The target is a DUF5615 domain-containing protein from Cyanophyceae, and the sequence here may be one domain of it.

Target sequence: MERSIVLDYARQQERVLLTRNCNEFHTLHQANSLHPGILAIYQNADGSKNMSYQNIVKAIANIQIANFTLANQFVILNQWNY

Starting minibinder, 68 residues: QNPFSPYVFLPLPPGLKKMSSKEKMSFFMRLSKAVLPFMKEDEGEEEEEEVERKALSTAKSMLAYVNN

Predicted starting complex, target first:
């Protein structure tokens, strides 16, 4: 409910949503995939393996370098931290 | 133990190749500033100066990265 409002805001603003709530937004994506894009960050039980600030910025930059189209996509950002 | 989930809304440009160096730097500054509070969970007293300094450092690194 509150998460659906957040994603609807992203739709209205035509902006990509960055979140750590992978399961909730994956469910919302499956229910309605029409959105500007969702970048989800997976959190490890071992906190030392989580993406750093620089890793997140770099991963987003890699998406932009690749010209990957984020519209209507649910993307696990960790996969772009290369 | 609710996962920390600040929401960041990103206006991502269509592509980096069409952007000048100034435009890329501006983009990386905005991106870095948007992501930094996403990673910080506390204190706001140093927020303006600290955010600007870290964002500048990160944006310079990213500009070098994309130009290599």
């Amino acid at each position: 409910m509150e998460r659906s409002i957040v994603l609807d805001y992203a739709r209205q603003q035509e902006r990509v949503l960055l979140t750590r709530n992978c399961n909730e937004f994956h469910t919302l994506h499956q229910a309605n995939s029409l959105h500007p894009g969702i970048l989800a960050i997976y959190q490890n039980a071992d906190g030392s393996k989580n993406m750093s600030y620089q890793n997140i910025v770099k991963a987003i930059a890699n998406i932009q370098i690749a010209n990957f189209t984020l519209a209507n996509q649910f993307v696990i950002l960790n996969q772009w931290n290369y | 133990q609710n996962p920390f989930s600040p929401y960041v809304f990103l206006p991502l440009p269509p592509g980096l190749k069409k952007m000048s160096s100034k435009e890329k730097m501006s983009f990386f500054m905005r991106l870095s500033k948007a992501v930094l509070p996403f990673m910080k969970e506390d204190e706001g007293e140093e927020e303006e100066e600290e955010v600007e300094r870290k964002a500048l450092s990160t944006a310079k690194s990213m500009l070098a990265y994309v130009n290599n």

The site combines a target strand running from Val16 to Thr19, flanked by Arg15 and Arg20, with helical surfaces around Val6 and from Tyr53 to Ile65. The binder pairs a short strand with the target's and lays two helices alongside. The binding labels below rest on computed assessments of predicted structures, not on measurements. Each trial modifies the running best, and only improvements are carried forward.

## Trial 1: Leu16 to Asn

Binder Leu16 sits in a loop against target Gln64. Replacing it with Asn is predicted to be damaging. Asn only grazes target Asn67 and Thr69, suggesting that a small polar group fills this space less well.

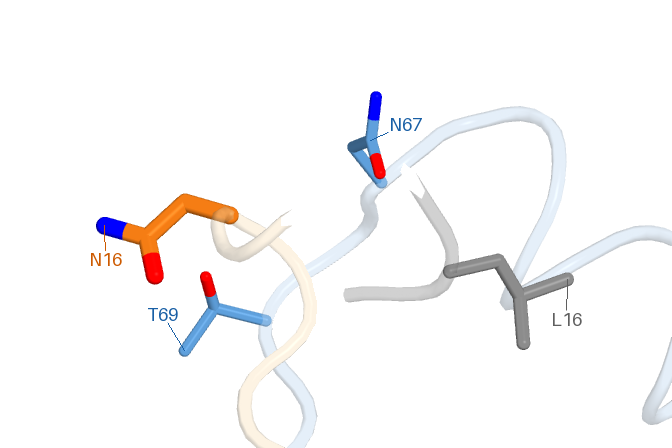
Leu16 to Asn, with the old binder laid onto the new pose, the old side chain gray, the new one orange, and target Asn67 and Thr69 blue. Here and below, any dashes link polar atoms that lie close in one sampled model; the discussion ignores those that don't recur across predictions.

## Trial 2: Asn2 to Thr

Asn2, a binder loop residue with no steady target contact, becomes Thr. The substitution is predicted to be neutral. Thr finds no partner either, which probably explains the indifference.

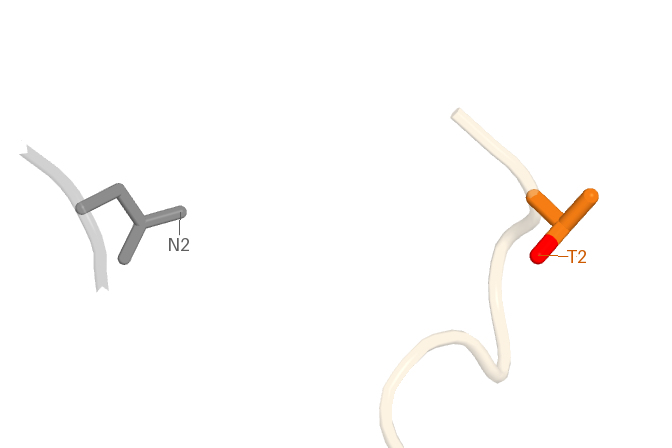
Asn2 to Thr, with the old binder overlaid and no target residue close enough to draw.

## Trial 3: Phe27 to His, Met62 to Leu

Phe27 in the binder's first helix touches target Gln64, while Met62 in the second rests on target Val57 and Lys58. Together the substitutions are expected to help, and both enter the running best. His27 adds a hydrogen bond to Gln64, and Leu62 keeps methionine's partners. A polar ring may suit the glutamine amide better, but neither substitution can be credited alone.

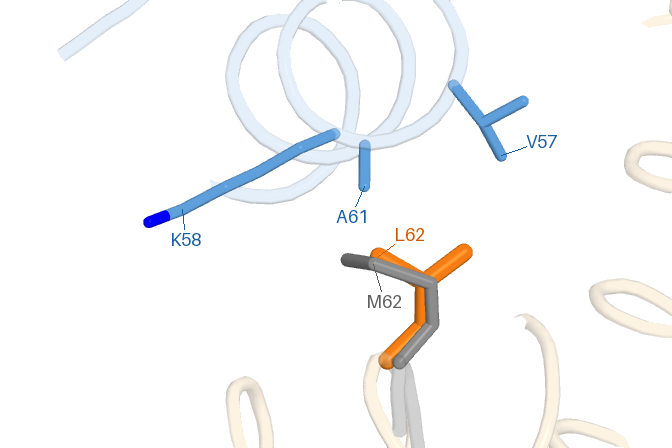
Met62 to Leu beside target Val57, Lys58 and Ala61.

## Trial 4: Ser32 to Trp, Phe38 to Leu

In the first helix, binder Ser32 makes a backbone hydrogen bond to target Tyr53, and Phe38 nestles among target Leu18, Thr19, Arg20, Ile41 and Ile56. This pair of substitutions is predicted to be deleterious. Trp32 lies against target Tyr53 and Gln54 without that bond, while Leu38 keeps only Leu18 and a backbone bond to Arg20. Losing the ring's reach is a plausible cause, though Trp may contribute.

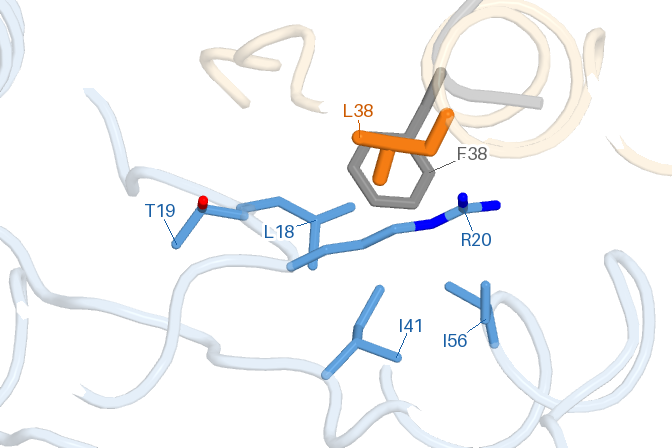
Phe38 to Leu among target Leu18, Thr19, Arg20, Ile41 and Ile56.

## Trial 5: Phe4 to Asp

Binder Phe4 lies in a loop with no lasting hold on the target. Asp here is predicted to be advantageous and is carried forward. It makes no steady contact either, although neighboring Ser5 now meets target Arg20. The contacts offer no direct explanation.

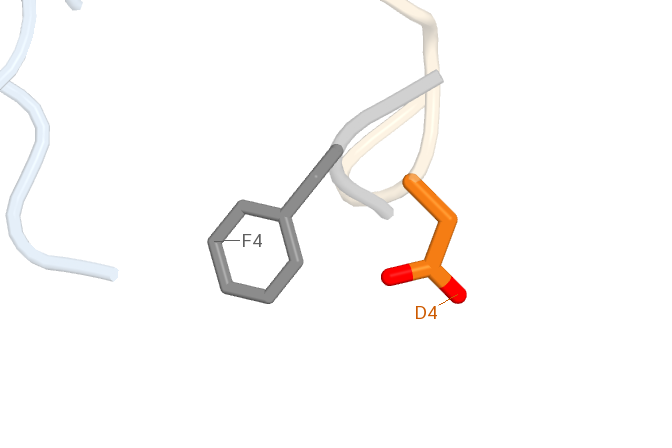
Phe4 to Asp, with the old binder overlaid and no target residue within drawing range.

## Trial 6: Leu36 to Ile

Leu36, in the binder's first helix, leans on target Tyr53. Ile is predicted to be tolerated, without gain, so Leu stays. Ile touches the same tyrosine, and gains and losses elsewhere may roughly cancel.

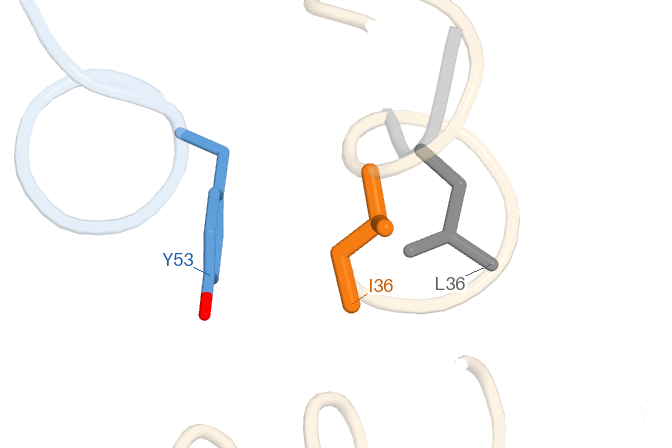
Leu36 to Ile next to target Tyr53.

## Trial 7: Tyr7 to Leu, Leu16 to Gln

Both positions are in binder loops. Tyr7 hydrogen-bonds to target Arg3 and touches Val6, Leu17, Thr19 and Phe25, while Leu16 meets target Gln64 and Ile65. The combination is expected to hurt. Leu7 keeps tyrosine's neighbors but loses the hydrogen bond, and Gln16 shifts to target Asn67. Either could be responsible, and trial 1 already suggests that an amide suits position 16 poorly.

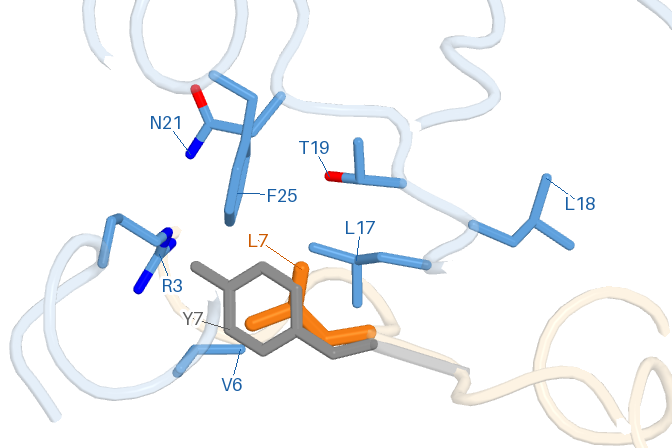
Tyr7 to Leu amid target residues including Arg3, Val6, Leu17, Thr19 and Phe25.

## Trial 8: Leu10 to Trp

On the binder's strand, Leu10 pairs its backbone with target Val16 and sets its side chain against target Leu18. Trp is predicted to be severely damaging. The backbone bond survives, but the ring contacts target Val16 and Ile60 instead of Leu18, and binder Leu12 loses Ile60. The larger side chain probably crowds its neighbors.

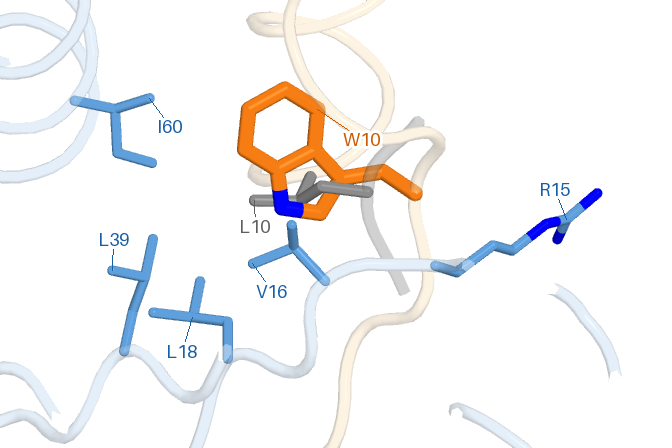
Leu10 to Trp with target Arg15, Val16, Leu18, Leu39 and Ile60.

## Trial 9: Val8 to Asp

Binder Val8, also on the strand, lies against target Leu18 and pairs with its backbone. The prediction for Asp is strongly deleterious. Both interactions persist, although binder Val35 loses Leu18 and binder Glu41 loses its salt bridge to target Arg20. The likely cost is stripping water from a charge beside a hydrophobic side chain, so a retained contact need not be a favorable one.

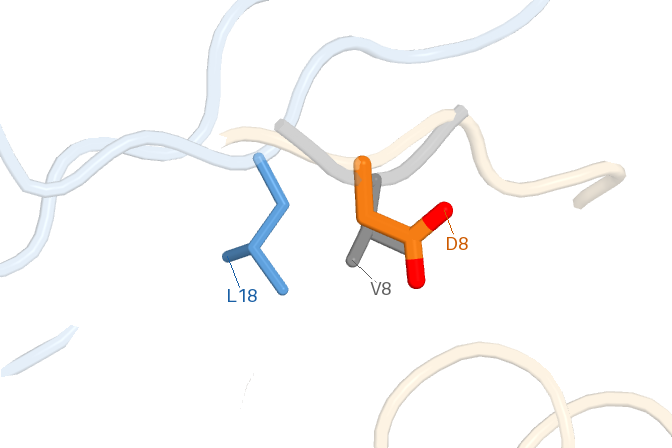
Val8 to Asp against target Leu18.

## Trial 10: Tyr65 to Thr

From the second helix, binder Tyr65 reaches target Lys58, Asn62 and Ile65, hydrogen-bonding to Asn62. Thr is expected to hurt. It makes no steady target contact, apparently being too short to span the gap.

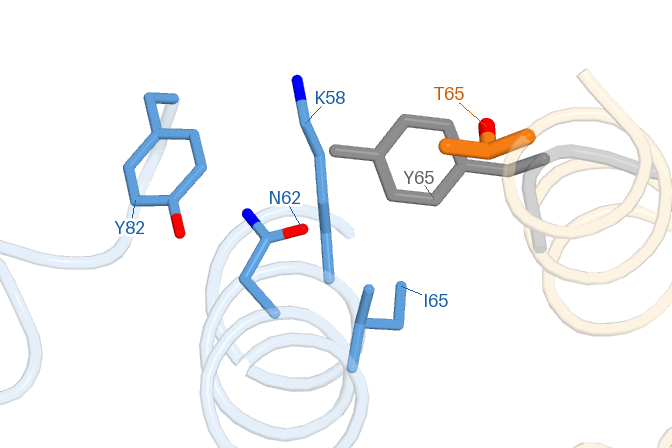
Tyr65 to Thr with target Lys58, Asn62, Ile65 and Tyr82.

## Trial 11: Leu10 to Ala

Binder Leu10, paired with target Val16 and touching Leu18, becomes Ala. This is predicted to be highly damaging. Ala merely brushes target Arg15, its backbone bond to Val16 is gone, and binder Tyr7 now pairs with Leu18. The strand seems to slip without leucine to anchor it.

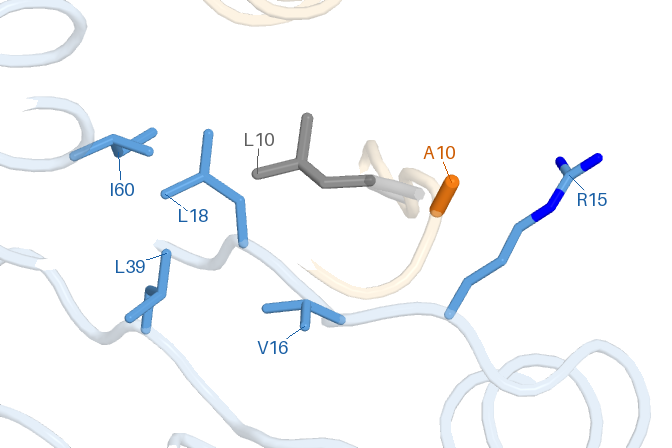
Leu10 to Ala near target Arg15, Val16, Leu18, Leu39 and Ile60.

## Trial 12: Leu10 to Lys

Lys takes the place of the same binder leucine beside target Val16 and Leu18. It is expected to hurt badly. The pose shifts, Lys10 scarcely reaches target Arg15, and binder Phe9 takes over the pairing with Val16. A charged tip probably cannot settle on this hydrophobic patch.

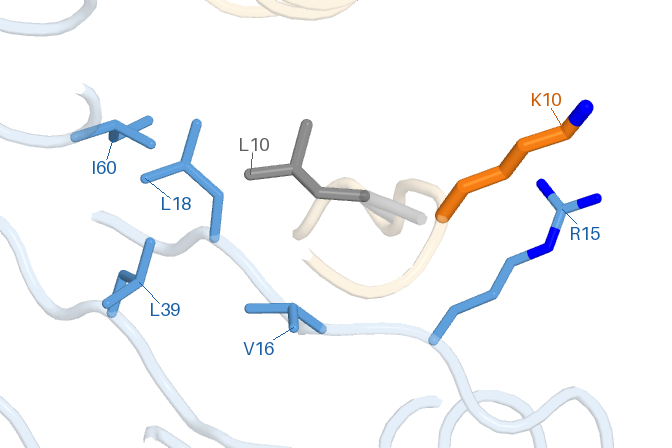
Leu10 to Lys alongside target Arg15, Val16, Leu18, Leu39 and Ile60.

## Trial 13: Pro11 to Arg

Just past the strand, binder Pro11 rests on target Arg15. Arg is predicted to be beneficial and joins the running best. It puts a positive charge near Arg15, which should repel and so does not explain the gain. The benefit may be indirect, since binder Leu12 now reaches target Gln64 and binder Thr58 hydrogen-bonds to target Gln54.

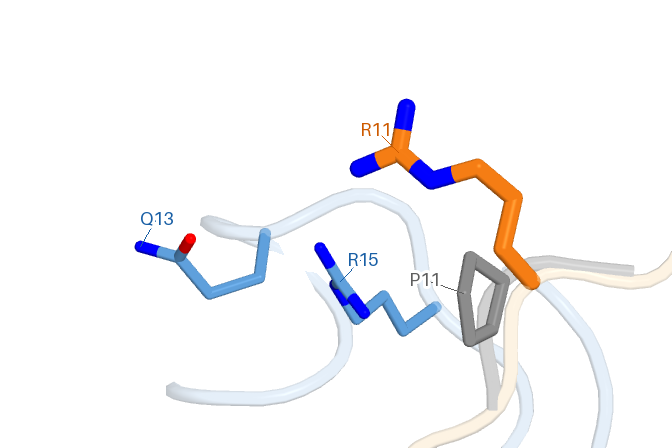
Pro11 to Arg with target Gln13 and Arg15.

## Trial 14: Leu12 to Ser, Glu41 to Gln

Binder loop residue Leu12 touches target Val16, Ile60 and Gln64, and Glu41 in the first helix forms a salt bridge with target Arg20. The pair is predicted to be neutral and is not kept. Ser12 barely meets Val16, but Gln41 hydrogen-bonds to Arg20, and binder Pro13 settles against target Gln64 and Leu70. These contacts may offset the losses.

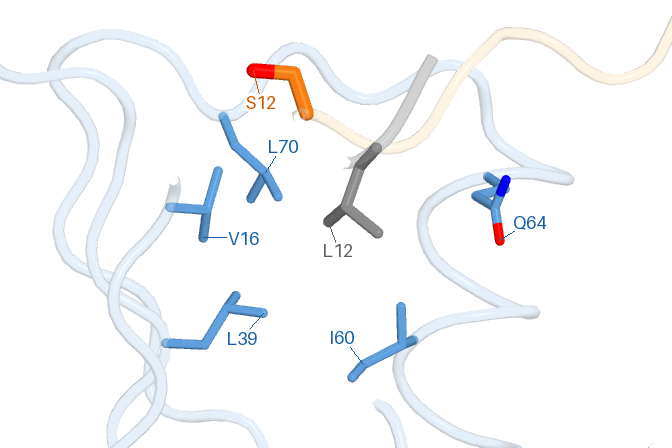
Leu12 to Ser with target Val16, Leu39, Ile60, Gln64 and Leu70.

## Trial 15: Asp4 to Phe

Binder Asp4, still without a steady target partner, reverts to Phe. The reversal is expected to make little difference, and Asp stays. Phe also makes no steady contact. The gain in trial 5 may therefore depend on the surrounding sequence or reflect variation between predictions.

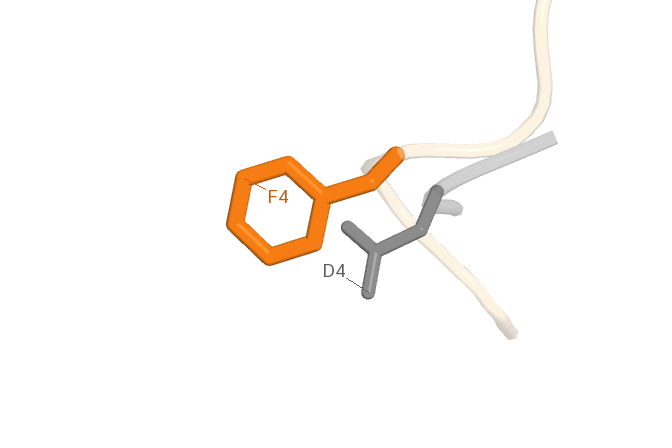
Asp4 to Phe, with no target residue near enough to show.

## Trial 16: Leu10 to Ile, Leu62 to Lys

Binder Leu10 pairs with target Val16 and touches Leu18, while binder Leu62 covers target Val57 and Lys58. Changing both is predicted to be deleterious. Ile10 keeps the backbone bond, but its side chain trades Leu18 for Val16. Lys62 retains its neighbors and hydrogen-bonds to target Gln54. Isoleucine's different branching may fit poorly, though the two effects cannot be separated.

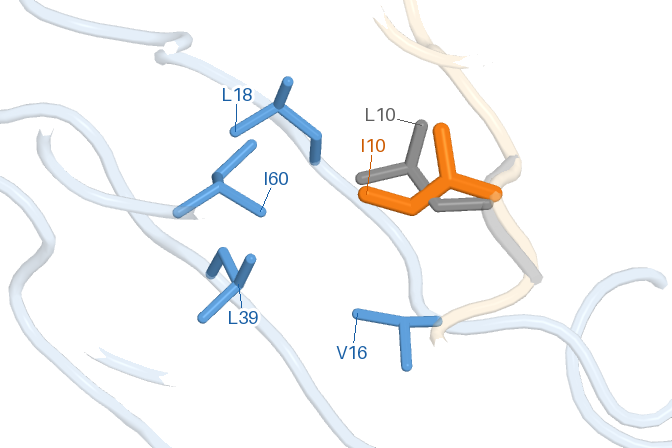
Leu10 to Ile among target Val16, Leu18, Leu39 and Ile60.

## Trial 17: Asn2 to Trp, Phe28 to Ile

Binder Asn2 now grazes target Asn21, and Phe28 in the first helix lightly touches target Ala61 and Gln64. These substitutions are expected to hurt. Trp2 reaches target Gln43, while Ile28 has no steady target contact. Phe28 might support the binder's own fold, but the contacts leave the cause unclear.

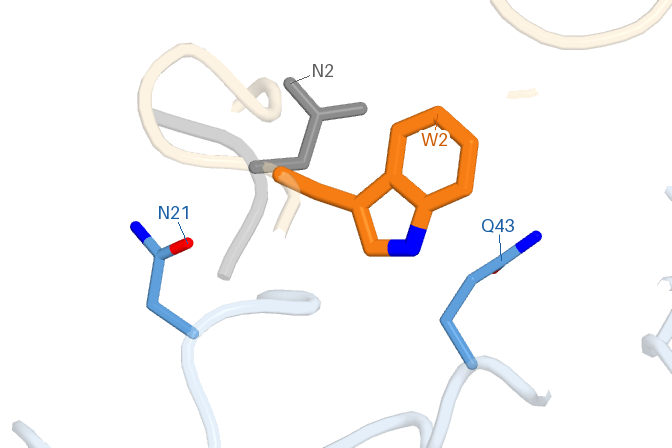
Asn2 to Trp with target Asn21 and Gln43.

## Trial 18: Leu36 to Ile

Binder Leu36, still against target Tyr53, again becomes Ile, now with Arg11 present. The substitution is predicted to be tolerated but brings no gain and is not kept. Ile retains Tyr53, suggesting that either hydrophobic shape serves here.

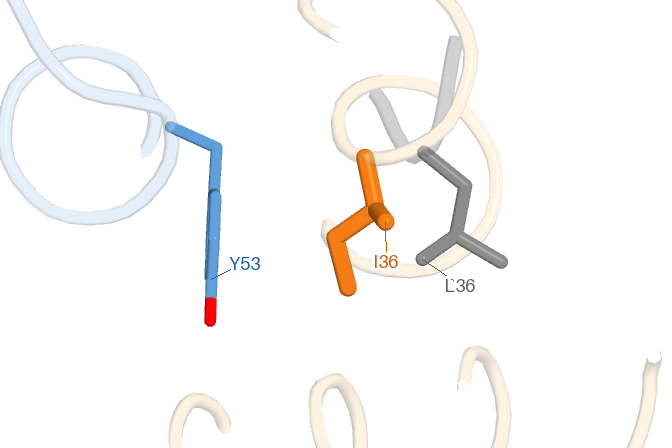
Leu36 to Ile beside target Tyr53.

## The overall best design

The best design comes from trial 13 and carries Phe4 to Asp, Pro11 to Arg, Phe27 to His and Met62 to Leu. Together they are predicted to be strongly advantageous over the start, and the modelled interface is confident.

Final sequence: QNPDSPYVFLRLPPGLKKMSSKEKMSHFMRLSKAVLPFMKEDEGEEEEEEVERKALSTAKSLLAYVNN

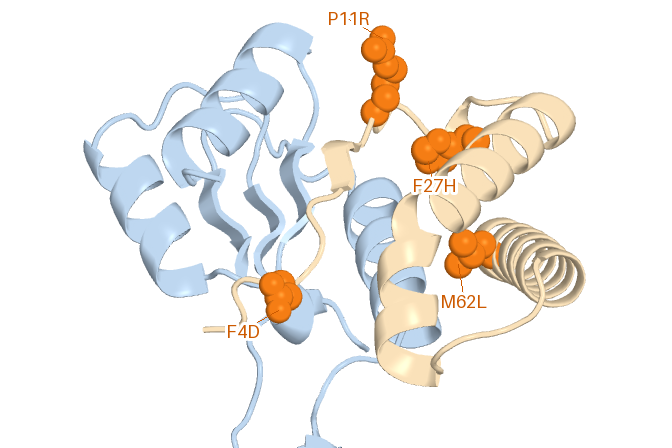
The final complex, with the target pale blue, the binder pale orange and side chains that differ from the start as orange spheres.

## What this target wants

The predictions favor a binder strand paired with target Val16 and Leu18, carrying hydrophobic side chains of fitting size: Val at binder position 8 and Leu at 10. Asp at 8, and Ala, Trp or Lys at 10, bring the largest predicted losses. Alongside them, the rings of binder Tyr7 and Phe9 cover the surface around target Val6 and Leu17.

Along the target helix from Tyr53 to Ile65, the models favor mostly hydrophobic binder residues, including Leu16, Leu or Ile at 36, and the long, hydrogen-bonding Tyr65. Asn at 16 and Thr at 65 are best avoided. Binder Leu31 and Val35 also contact this helix but are untested, and support for Tyr7, His27, Phe38 and Leu62 comes only from paired substitutions.

Polar binder residues appear to suit the rim, with His27 facing target Gln64, and Glu41 and Asp42 facing target Arg20, although the Glu41 salt bridge seems replaceable. Arg is favored over Pro at binder position 11 for uncertain reasons, and position 4 shows no consistent preference. Above all, the predictions favor preserving the strand pairing and keeping charge off the hydrophobic patch around target Leu18.